# Fitting a nanobody to the helical face of an anti-sigma factor antagonist

How do you grip a protein surface made mostly of helices, where the backbone hydrogen bonds are largely spoken for? Our target, an anti-sigma factor antagonist from Bacillota, poses this problem. Its site mixes greasy leucines and isoleucines with glycines, which leave shallow hollows, and with polar groups that are costly to take out of water.

Here is the target sequence: MSLNINKTFNNEKNLWEVKLMGEVDIYNANNLKENLNNLLQEKETDIELDCEELEYIDSTGLGVLIGILKKLKNIEKNIIISNPKPNMSKLLRITGLDQIFVMK

And here is the nanobody we start from: EVQLVESGGRLVRTGGSLRLSCAASGSTSGIRIVGWFRQAPGKEREVVALIFVFIGVTWHADFVKGRFTISRDNAKNTVYLQMNSLKPEDTAVYYCAAHLGSEIPRYWGQGTQVTVSS

Backbone model:
Amino acid sequence: MSLNINKTFNNEKNLWEVKLMGEVDIYNANNLKENLNNLLQEKETDIELDCEELEYIDSTGLGVLIGILKKLKNIEKNIIISNPKPNMSKLLRITGLDQIFVMK
Amino acid sequence: EVQLVESGGRLVRTGGSLRLSCAASGSTSGIRIVGWFRQAPGKEREVVALIFVFIGVTWHADFVKGRFTISRDNAKNTVYLQMNSLKPEDTAVYYCAAHLGSEIPRYWGQGTQVTVSS
């Protein structure tokens, strides 16, 4: 299963609404990284990741998100994770990363 | 199977420095995340720092940011935690942990005691 990324800027909330669909793994993690960096180059602000249709993410995918989060924390912005499926929630918990993202 | 052995924990004074080591052996080629966790008496285990092996990204908890640095020696399969400006609240057993992909259980070392005196 591949990864599809839908991106919309929300002017009222001043944040990026990003929907992730499919799977994130070693083969498409750089594509995710490039997409998110491009958003930040356009407007460096909060990112809300809607993970309702994200069926799978591995540690490589989480590493990308951590790299992006480090950039955002320098300007007091966040990554908000909504609707994580059980496999993502488990990975966040066992790594302790559920303590550092804004979880919905 | 992966075995993790921590070393380097000892008694140090406030303001001091210490370097912890975590040596990994066994089937180590699949390790994707290595990290340091700590547990003080009566408290839950908490994440201190992580390194994402493939992408090369590191992360540090806010309570140690600027004081602790995680690093990895690729040739030795060893991960380090450099601990500077130590405080009494850093007193804990420090554990190394490795995660192999999303479906492989997390592996833990036996822990190494760090005690910071005033």

Numbering runs sequentially along each chain and follows no antibody scheme. Every structure and outcome here is a prediction, and none rests on a binding measurement.

At the start, the binder's CDR2 lays Phe52 and Trp59 against the target helix that carries Ile66. CDR1 touches target Ser59, while CDR3 reaches target Tyr56 and Ile94. Each step mutates the best design so far, which we call the reference, and is compared with it.

## 1. Isoleucine 104 to leucine

We begin in CDR3, where the binder's Ile104 makes no lasting contact with the target. Mutating it to leucine is predicted to be beneficial, and this design becomes the reference. Leu104 only grazes target Ile94. Moving the side chain's branch away from the backbone may help the loop settle, though so light a contact explains little.

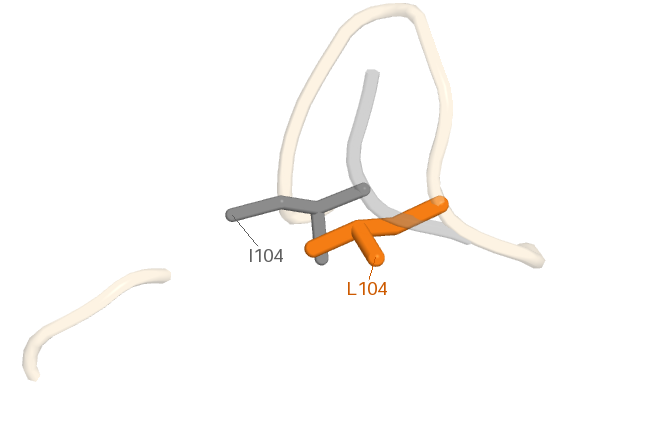
Isoleucine 104 to leucine, with the old side chain gray and the new one orange; target residues, blue in these close-ups, are too distant to appear here. Only one of the repeated predictions is pictured each time, with dashes for its possible hydrogen bonds; some don't hold up in repeat predictions, and the text doesn't count them.

## 2. Phenylalanine 54 to proline and isoleucine 55 to valine

Two CDR2 neighbors change together: Phe54, which brushes target Thr60, and Ile55, which rests on target Gly63 and Val64. The pair comes out far behind in the prediction, so the reference stands. The model no longer places the binder reliably. Proline may distort the loop, but we cannot separate its effect from that of the shorter valine.

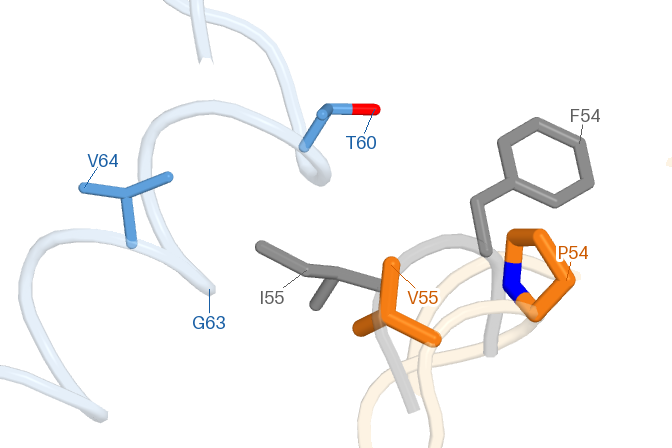
Phenylalanine 54 to proline and isoleucine 55 to valine, beside target Thr60, Gly63 and Val64.

## 3. Histidine 99 to methionine

His99, in CDR3, lies against target Ile94. With methionine there, the design is a poorer predicted binder and is set aside. Met99 meets target Thr95 instead, and the binder's Phe52 loses touch with target Leu97. In this setting, the new contact may come at the expense of packing elsewhere.

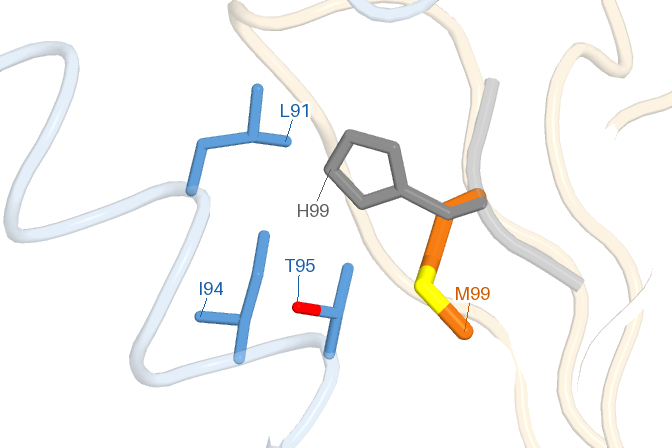
Histidine 99 to methionine, with target Leu91, Ile94 and Thr95.

## 4. Isoleucine 55 to phenylalanine

Now the binder's Ile55, over target Gly63 and Val64, changes alone. Phenylalanine is predicted to destabilize the complex severely, and we keep isoleucine. No dependable binding geometry emerges. A plausible reading is that a rigid ring is too bulky so close to the helix.

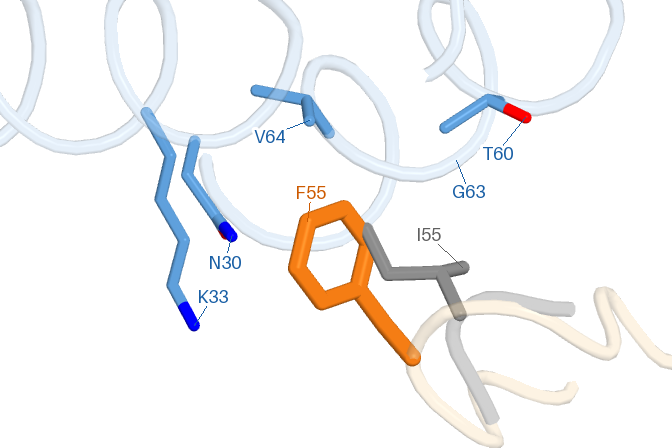
Isoleucine 55 to phenylalanine, among target Asn30, Lys33, Thr60, Gly63 and Val64.

## 5. Arginine 32 to asparagine

In CDR1, Arg32 makes only glancing contact with target Ser59. The mutation to asparagine is predicted to be deleterious and is dropped. Yet Asn32 sits against Ser59 and hydrogen bonds to it, while the binder's Ser102 gains contact with target Asp58. These contacts do not explain the result, and they remind us that an added hydrogen bond need not be a net gain.

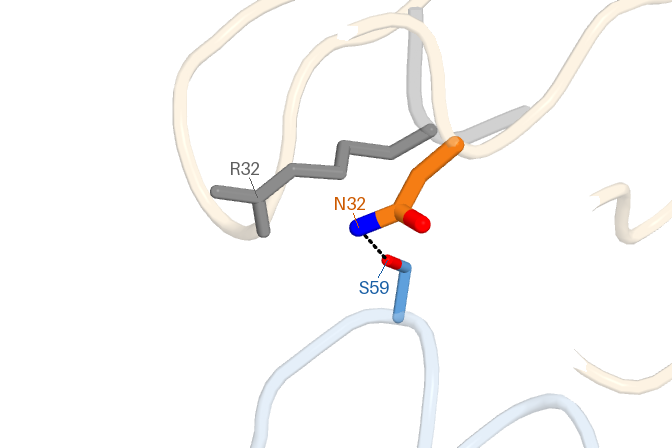
Arginine 32 to asparagine, next to target Ser59.

## 6. Glycine 101 to valine

Gly101 sits in CDR3 with no persistent partner on the target. Valine comes out behind in the prediction, so glycine stays. Val101 finds no partner either, although the binder's Arg32 settles onto target Ser59. Perhaps the loop needs a backbone shape that glycine adopts more easily.

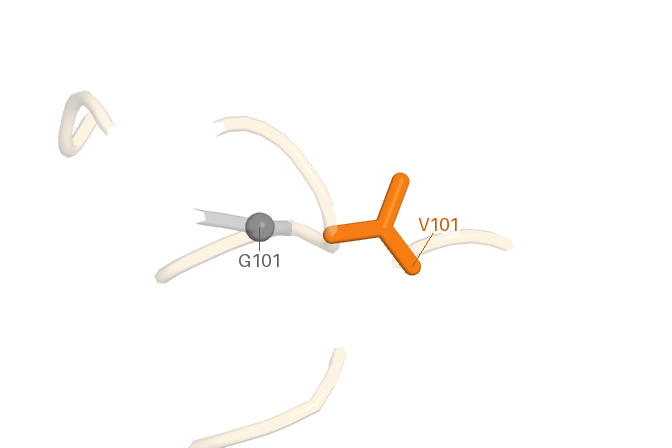
Glycine 101 to valine, with no target residue near enough to show.

## 7. Arginine 106 to leucine

Arg106 of CDR3 leans on target Ile94 and hydrogen bonds to its backbone. Leucine is predicted to stabilize the complex, giving us a new reference. The hydrogen bond goes, but the packing against Ile94 remains. Leucine probably suits this nonpolar neighbor because it covers it without pulling a charge out of water.

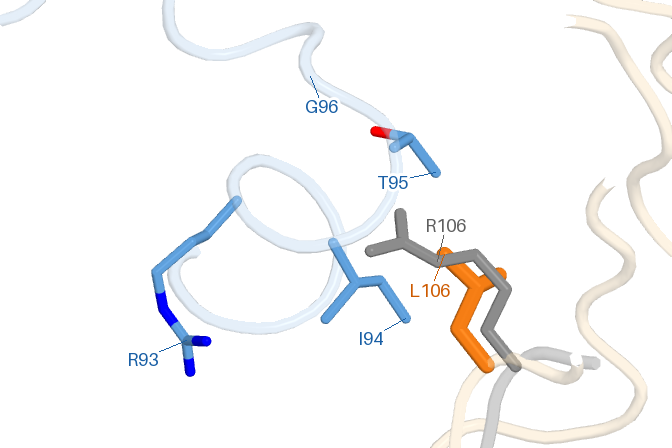
Arginine 106 to leucine, alongside target Arg93, Ile94, Thr95 and Gly96.

## 8. Phenylalanine 52 to valine

The ring of Phe52, in CDR2, touches target Leu62, Gly63, Ile66 and Leu97. With valine we get a far poorer predicted binder, which is discarded. Its position on the target becomes uncertain. The ring likely fills the hollow at Gly63 and bridges the hydrophobic side chains around it, a span valine cannot cover.

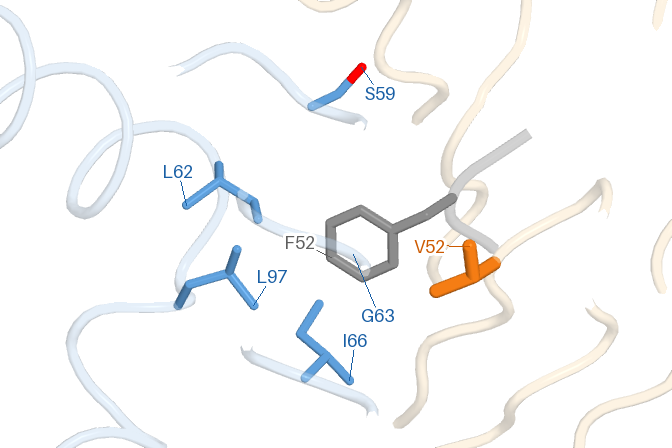
Phenylalanine 52 to valine, facing target Ser59, Leu62, Gly63, Ile66 and Leu97.

## 9. Serine 102 to glycine and proline 105 to lysine

Back in CDR3, Ser102 now just skims target Tyr56, and Pro105 has no regular contact. Together, the two mutations come out ahead in the prediction, and both enter the reference. Gly102 has no stable partner and Lys105 only brushes target Ile94, but the binder's Leu104 now rests against target Asn87 and Lys90. A more flexible loop may let that leucine reach the surface, though neither mutation can claim the credit alone.

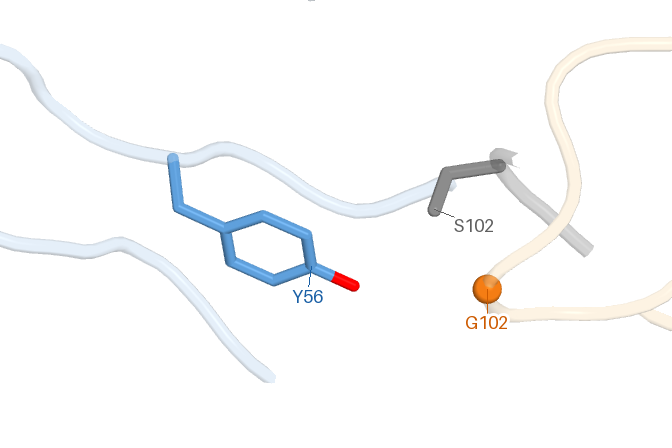
Serine 102 to glycine, near target Tyr56.

## 10. Phenylalanine 52 to glutamine and tryptophan 59 to phenylalanine

The binder's Phe52 covers the patch around target Gly63, while its Trp59 lies on target Ile66 and Ile100. Changing both is predicted to be strongly deleterious, and the reference holds. No convincing bound arrangement remains. Putting a polar amide on that patch while shrinking the nearby ring probably removes too much hydrophobic packing, with each mutation's share unknown.

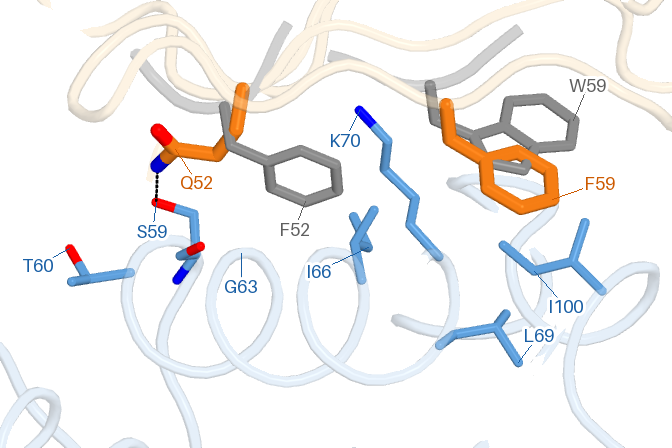
Phenylalanine 52 to glutamine and tryptophan 59 to phenylalanine, with target residues including Gly63, Ile66 and Ile100.

## 11. Threonine 58 to glutamate

Thr58, in CDR2, hydrogen bonds through its backbone to target Lys70. Glutamate is predicted to be neutral, so threonine stays. Glu58 makes the same backbone bond, which may be why the side chain matters little. Despite the opposite charges, no salt bridge appears.

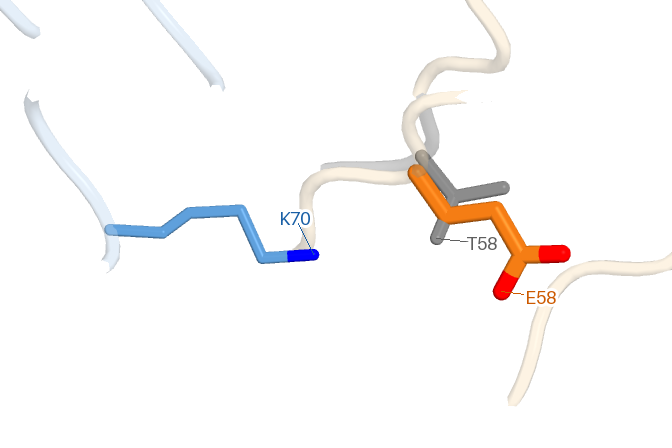
Threonine 58 to glutamate, beside target Lys70.

## 12. Phenylalanine 52 to serine and leucine 104 to tryptophan

This step involves two binder loops: Phe52 contacts target Leu62, Gly63, Ile66 and Leu97, and Leu104 contacts target Asn87 and Lys90. The prediction puts the double mutant far behind, and neither mutation is kept. The binder cannot be placed with confidence. Given step 8, losing the Phe52 ring could be reason enough, so we learn little about tryptophan at 104.

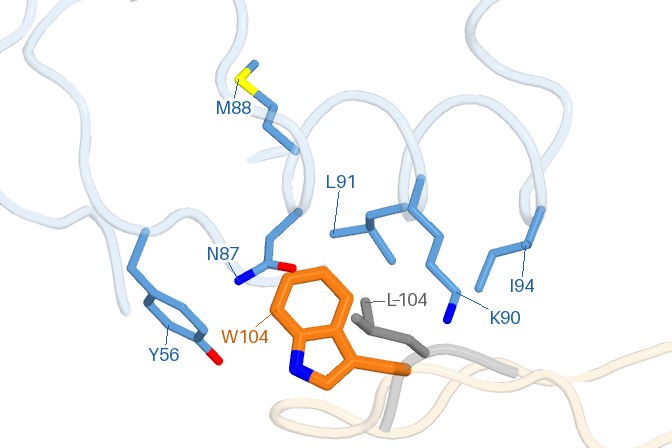
Leucine 104 to tryptophan, with target residues including Asn87, Lys90, Leu91 and Ile94.

## 13. Leucine 106 to tryptophan

The binder's Leu106 sits against target Ile94. Tryptophan is predicted to destabilize the complex greatly, and leucine remains. Trp106 reaches both Ile94 and Thr95 on the target, but the binder's Phe52 parts from target Leu97. The large ring may shift the whole binder and loosen the fit of CDR2.

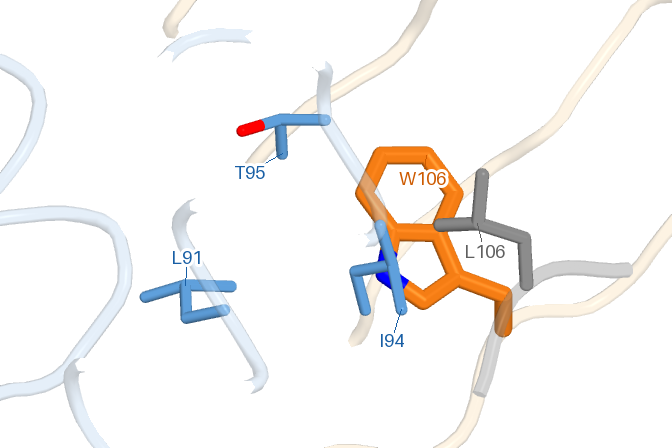
Leucine 106 to tryptophan, with target Leu91, Ile94 and Thr95.

## 14. Isoleucine 55 to glutamine

We return to the binder's Ile55, on target Gly63 and Val64. Glutamine comes out about level in the prediction and is not adopted. Gln55 lies against target Thr60 and Gly63 and hydrogen bonds to the Thr60 backbone. That bond may offset the lost Val64 contact, and a flexible chain can presumably fit where phenylalanine cannot.

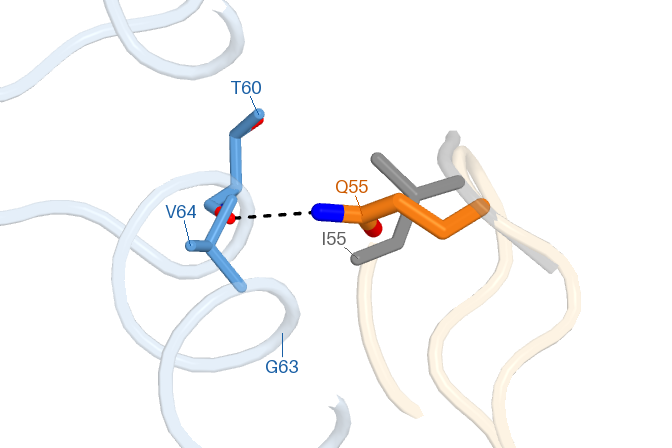
Isoleucine 55 to glutamine, over target Thr60, Gly63 and Val64.

## 15. Phenylalanine 54 to leucine and isoleucine 55 to asparagine

In the current reference, Phe54 rests on target Ile26, and Ile55 on target Gly63 and Val64. This pair of mutations is predicted to be neutral, leaving the reference as it is. Leu54 only grazes target Thr60, and Asn55 lightly touches Thr60, Gly63 and Val64. Since looser packing costs so little, this tip of CDR2 probably contributes only modestly.

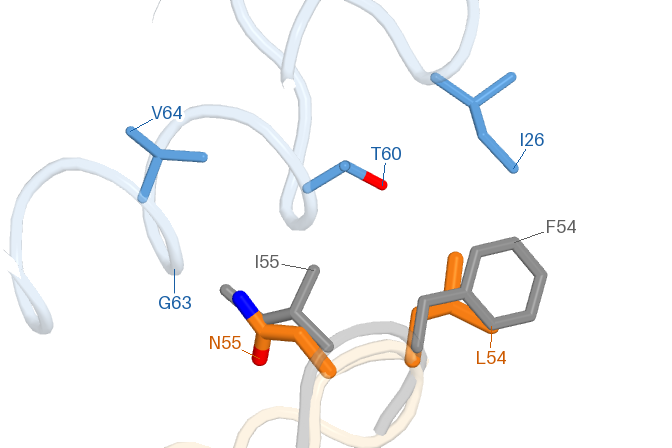
Phenylalanine 54 to leucine and isoleucine 55 to asparagine, near target Ile26, Thr60, Gly63 and Val64.

## 16. Phenylalanine 54 to tyrosine

Here a hydroxyl is added to the binder's Phe54, whose ring touches target Ile26. The result is about as good a predicted binder, and phenylalanine is retained. Tyr54 keeps the Ile26 contact, and its hydroxyl apparently finds nothing to bond with on the target.

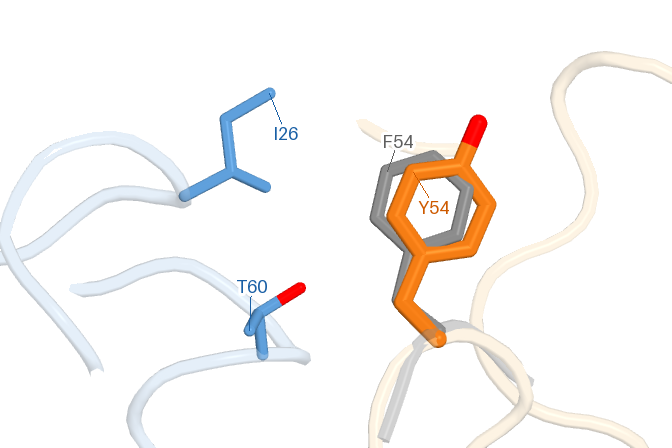
Phenylalanine 54 to tyrosine, beside target Ile26 and Thr60.

## 17. Histidine 99 to methionine

The binder's His99 now lies against target Leu91, in a CDR3 that has acquired Gly102, Lys105 and Leu106 since step 3. This time methionine is predicted to be strongly beneficial, and it joins the reference.

Met99 contacts both Leu91 and Ile94 of the target. The binder's Leu104 trades target Asn87 for Leu91, its Phe54 gains target Thr60, and its Trp59 gains target Leu97. The altered loop seems to aim the flexible, nonpolar methionine at a hydrophobic patch it missed before. A mutation's predicted effect can thus reverse when its neighbors change.

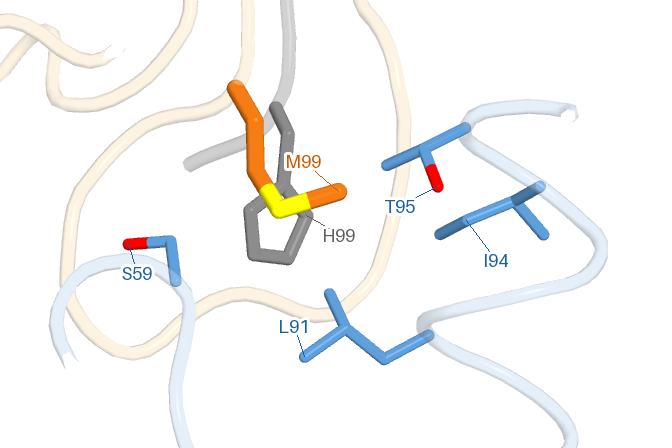
Histidine 99 to methionine, with target Ser59, Leu91, Ile94 and Thr95.

## 18. Methionine 99 to tryptophan

The binder's Met99, spanning target Leu91 and Ile94, is replaced by tryptophan. This design falls far behind in the prediction, so methionine stays. Trp99 hydrogen bonds to the backbone of target Ile94 and touches Ile94 and Thr95, but leaves Leu91. Elsewhere, the binder's Phe37, Val47 and Phe54 lose target Thr95, Gly96 and Ile26, respectively. The bulky ring probably props the interface apart.

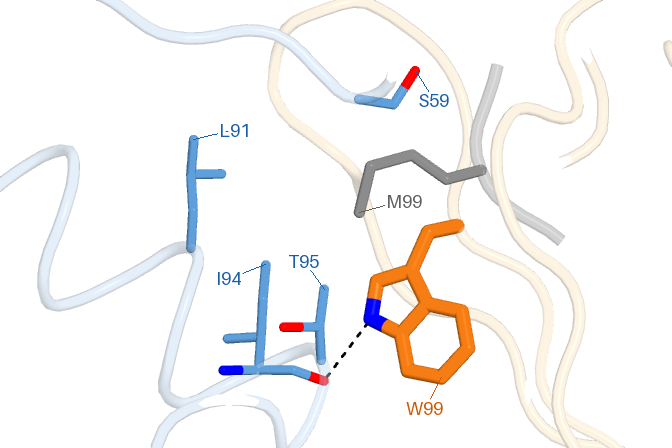
Methionine 99 to tryptophan, with target Ser59, Leu91, Ile94 and Thr95.

## What this target wants from a binder

The best design is the reference from step 17, a far better predicted binder than the start, with a confidently modelled interface. All its mutations lie in CDR3: histidine 99 to methionine, serine 102 to glycine, isoleucine 104 to leucine, proline 105 to lysine and arginine 106 to leucine.

Here is its sequence: EVQLVESGGRLVRTGGSLRLSCAASGSTSGIRIVGWFRQAPGKEREVVALIFVFIGVTWHADFVKGRFTISRDNAKNTVYLQMNSLKPEDTAVYYCAAMLGGELKLYWGQGTQVTVSS

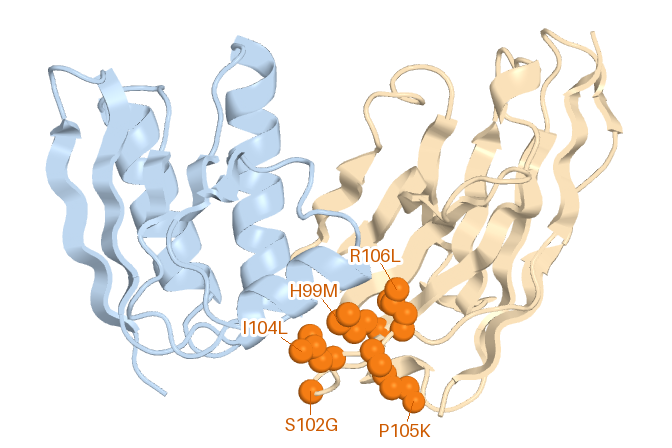
The whole final complex, with the target pale blue, the binder pale orange and the side chains that differ from the start as orange spheres.

The predictions favor a binder that covers two hydrophobic patches. On the first, around target Gly63, Ile66 and Leu97, they favor the aromatic ring of binder Phe52, since every design lacking it falls far behind. Trp59 packs alongside, though it is never tested alone. On the second, around target Leu91 and Ile94, they favor medium-sized nonpolar side chains: Met99, Leu104 and Leu106, in a loop that also carries Gly101, Gly102 and Lys105.

Other binder positions are more forgiving. Position 54 accepts tyrosine, 55 accepts glutamine, and together they accept leucine and asparagine. Position 58, which bonds through its backbone, accepts glutamate.

The predictions argue against tryptophan at 99 or 106, phenylalanine at 55, proline at 54 paired with valine at 55, valine at 101 and asparagine at 32. Above all, they favor side chains that fit their own patch without costing the binder its contacts on the other.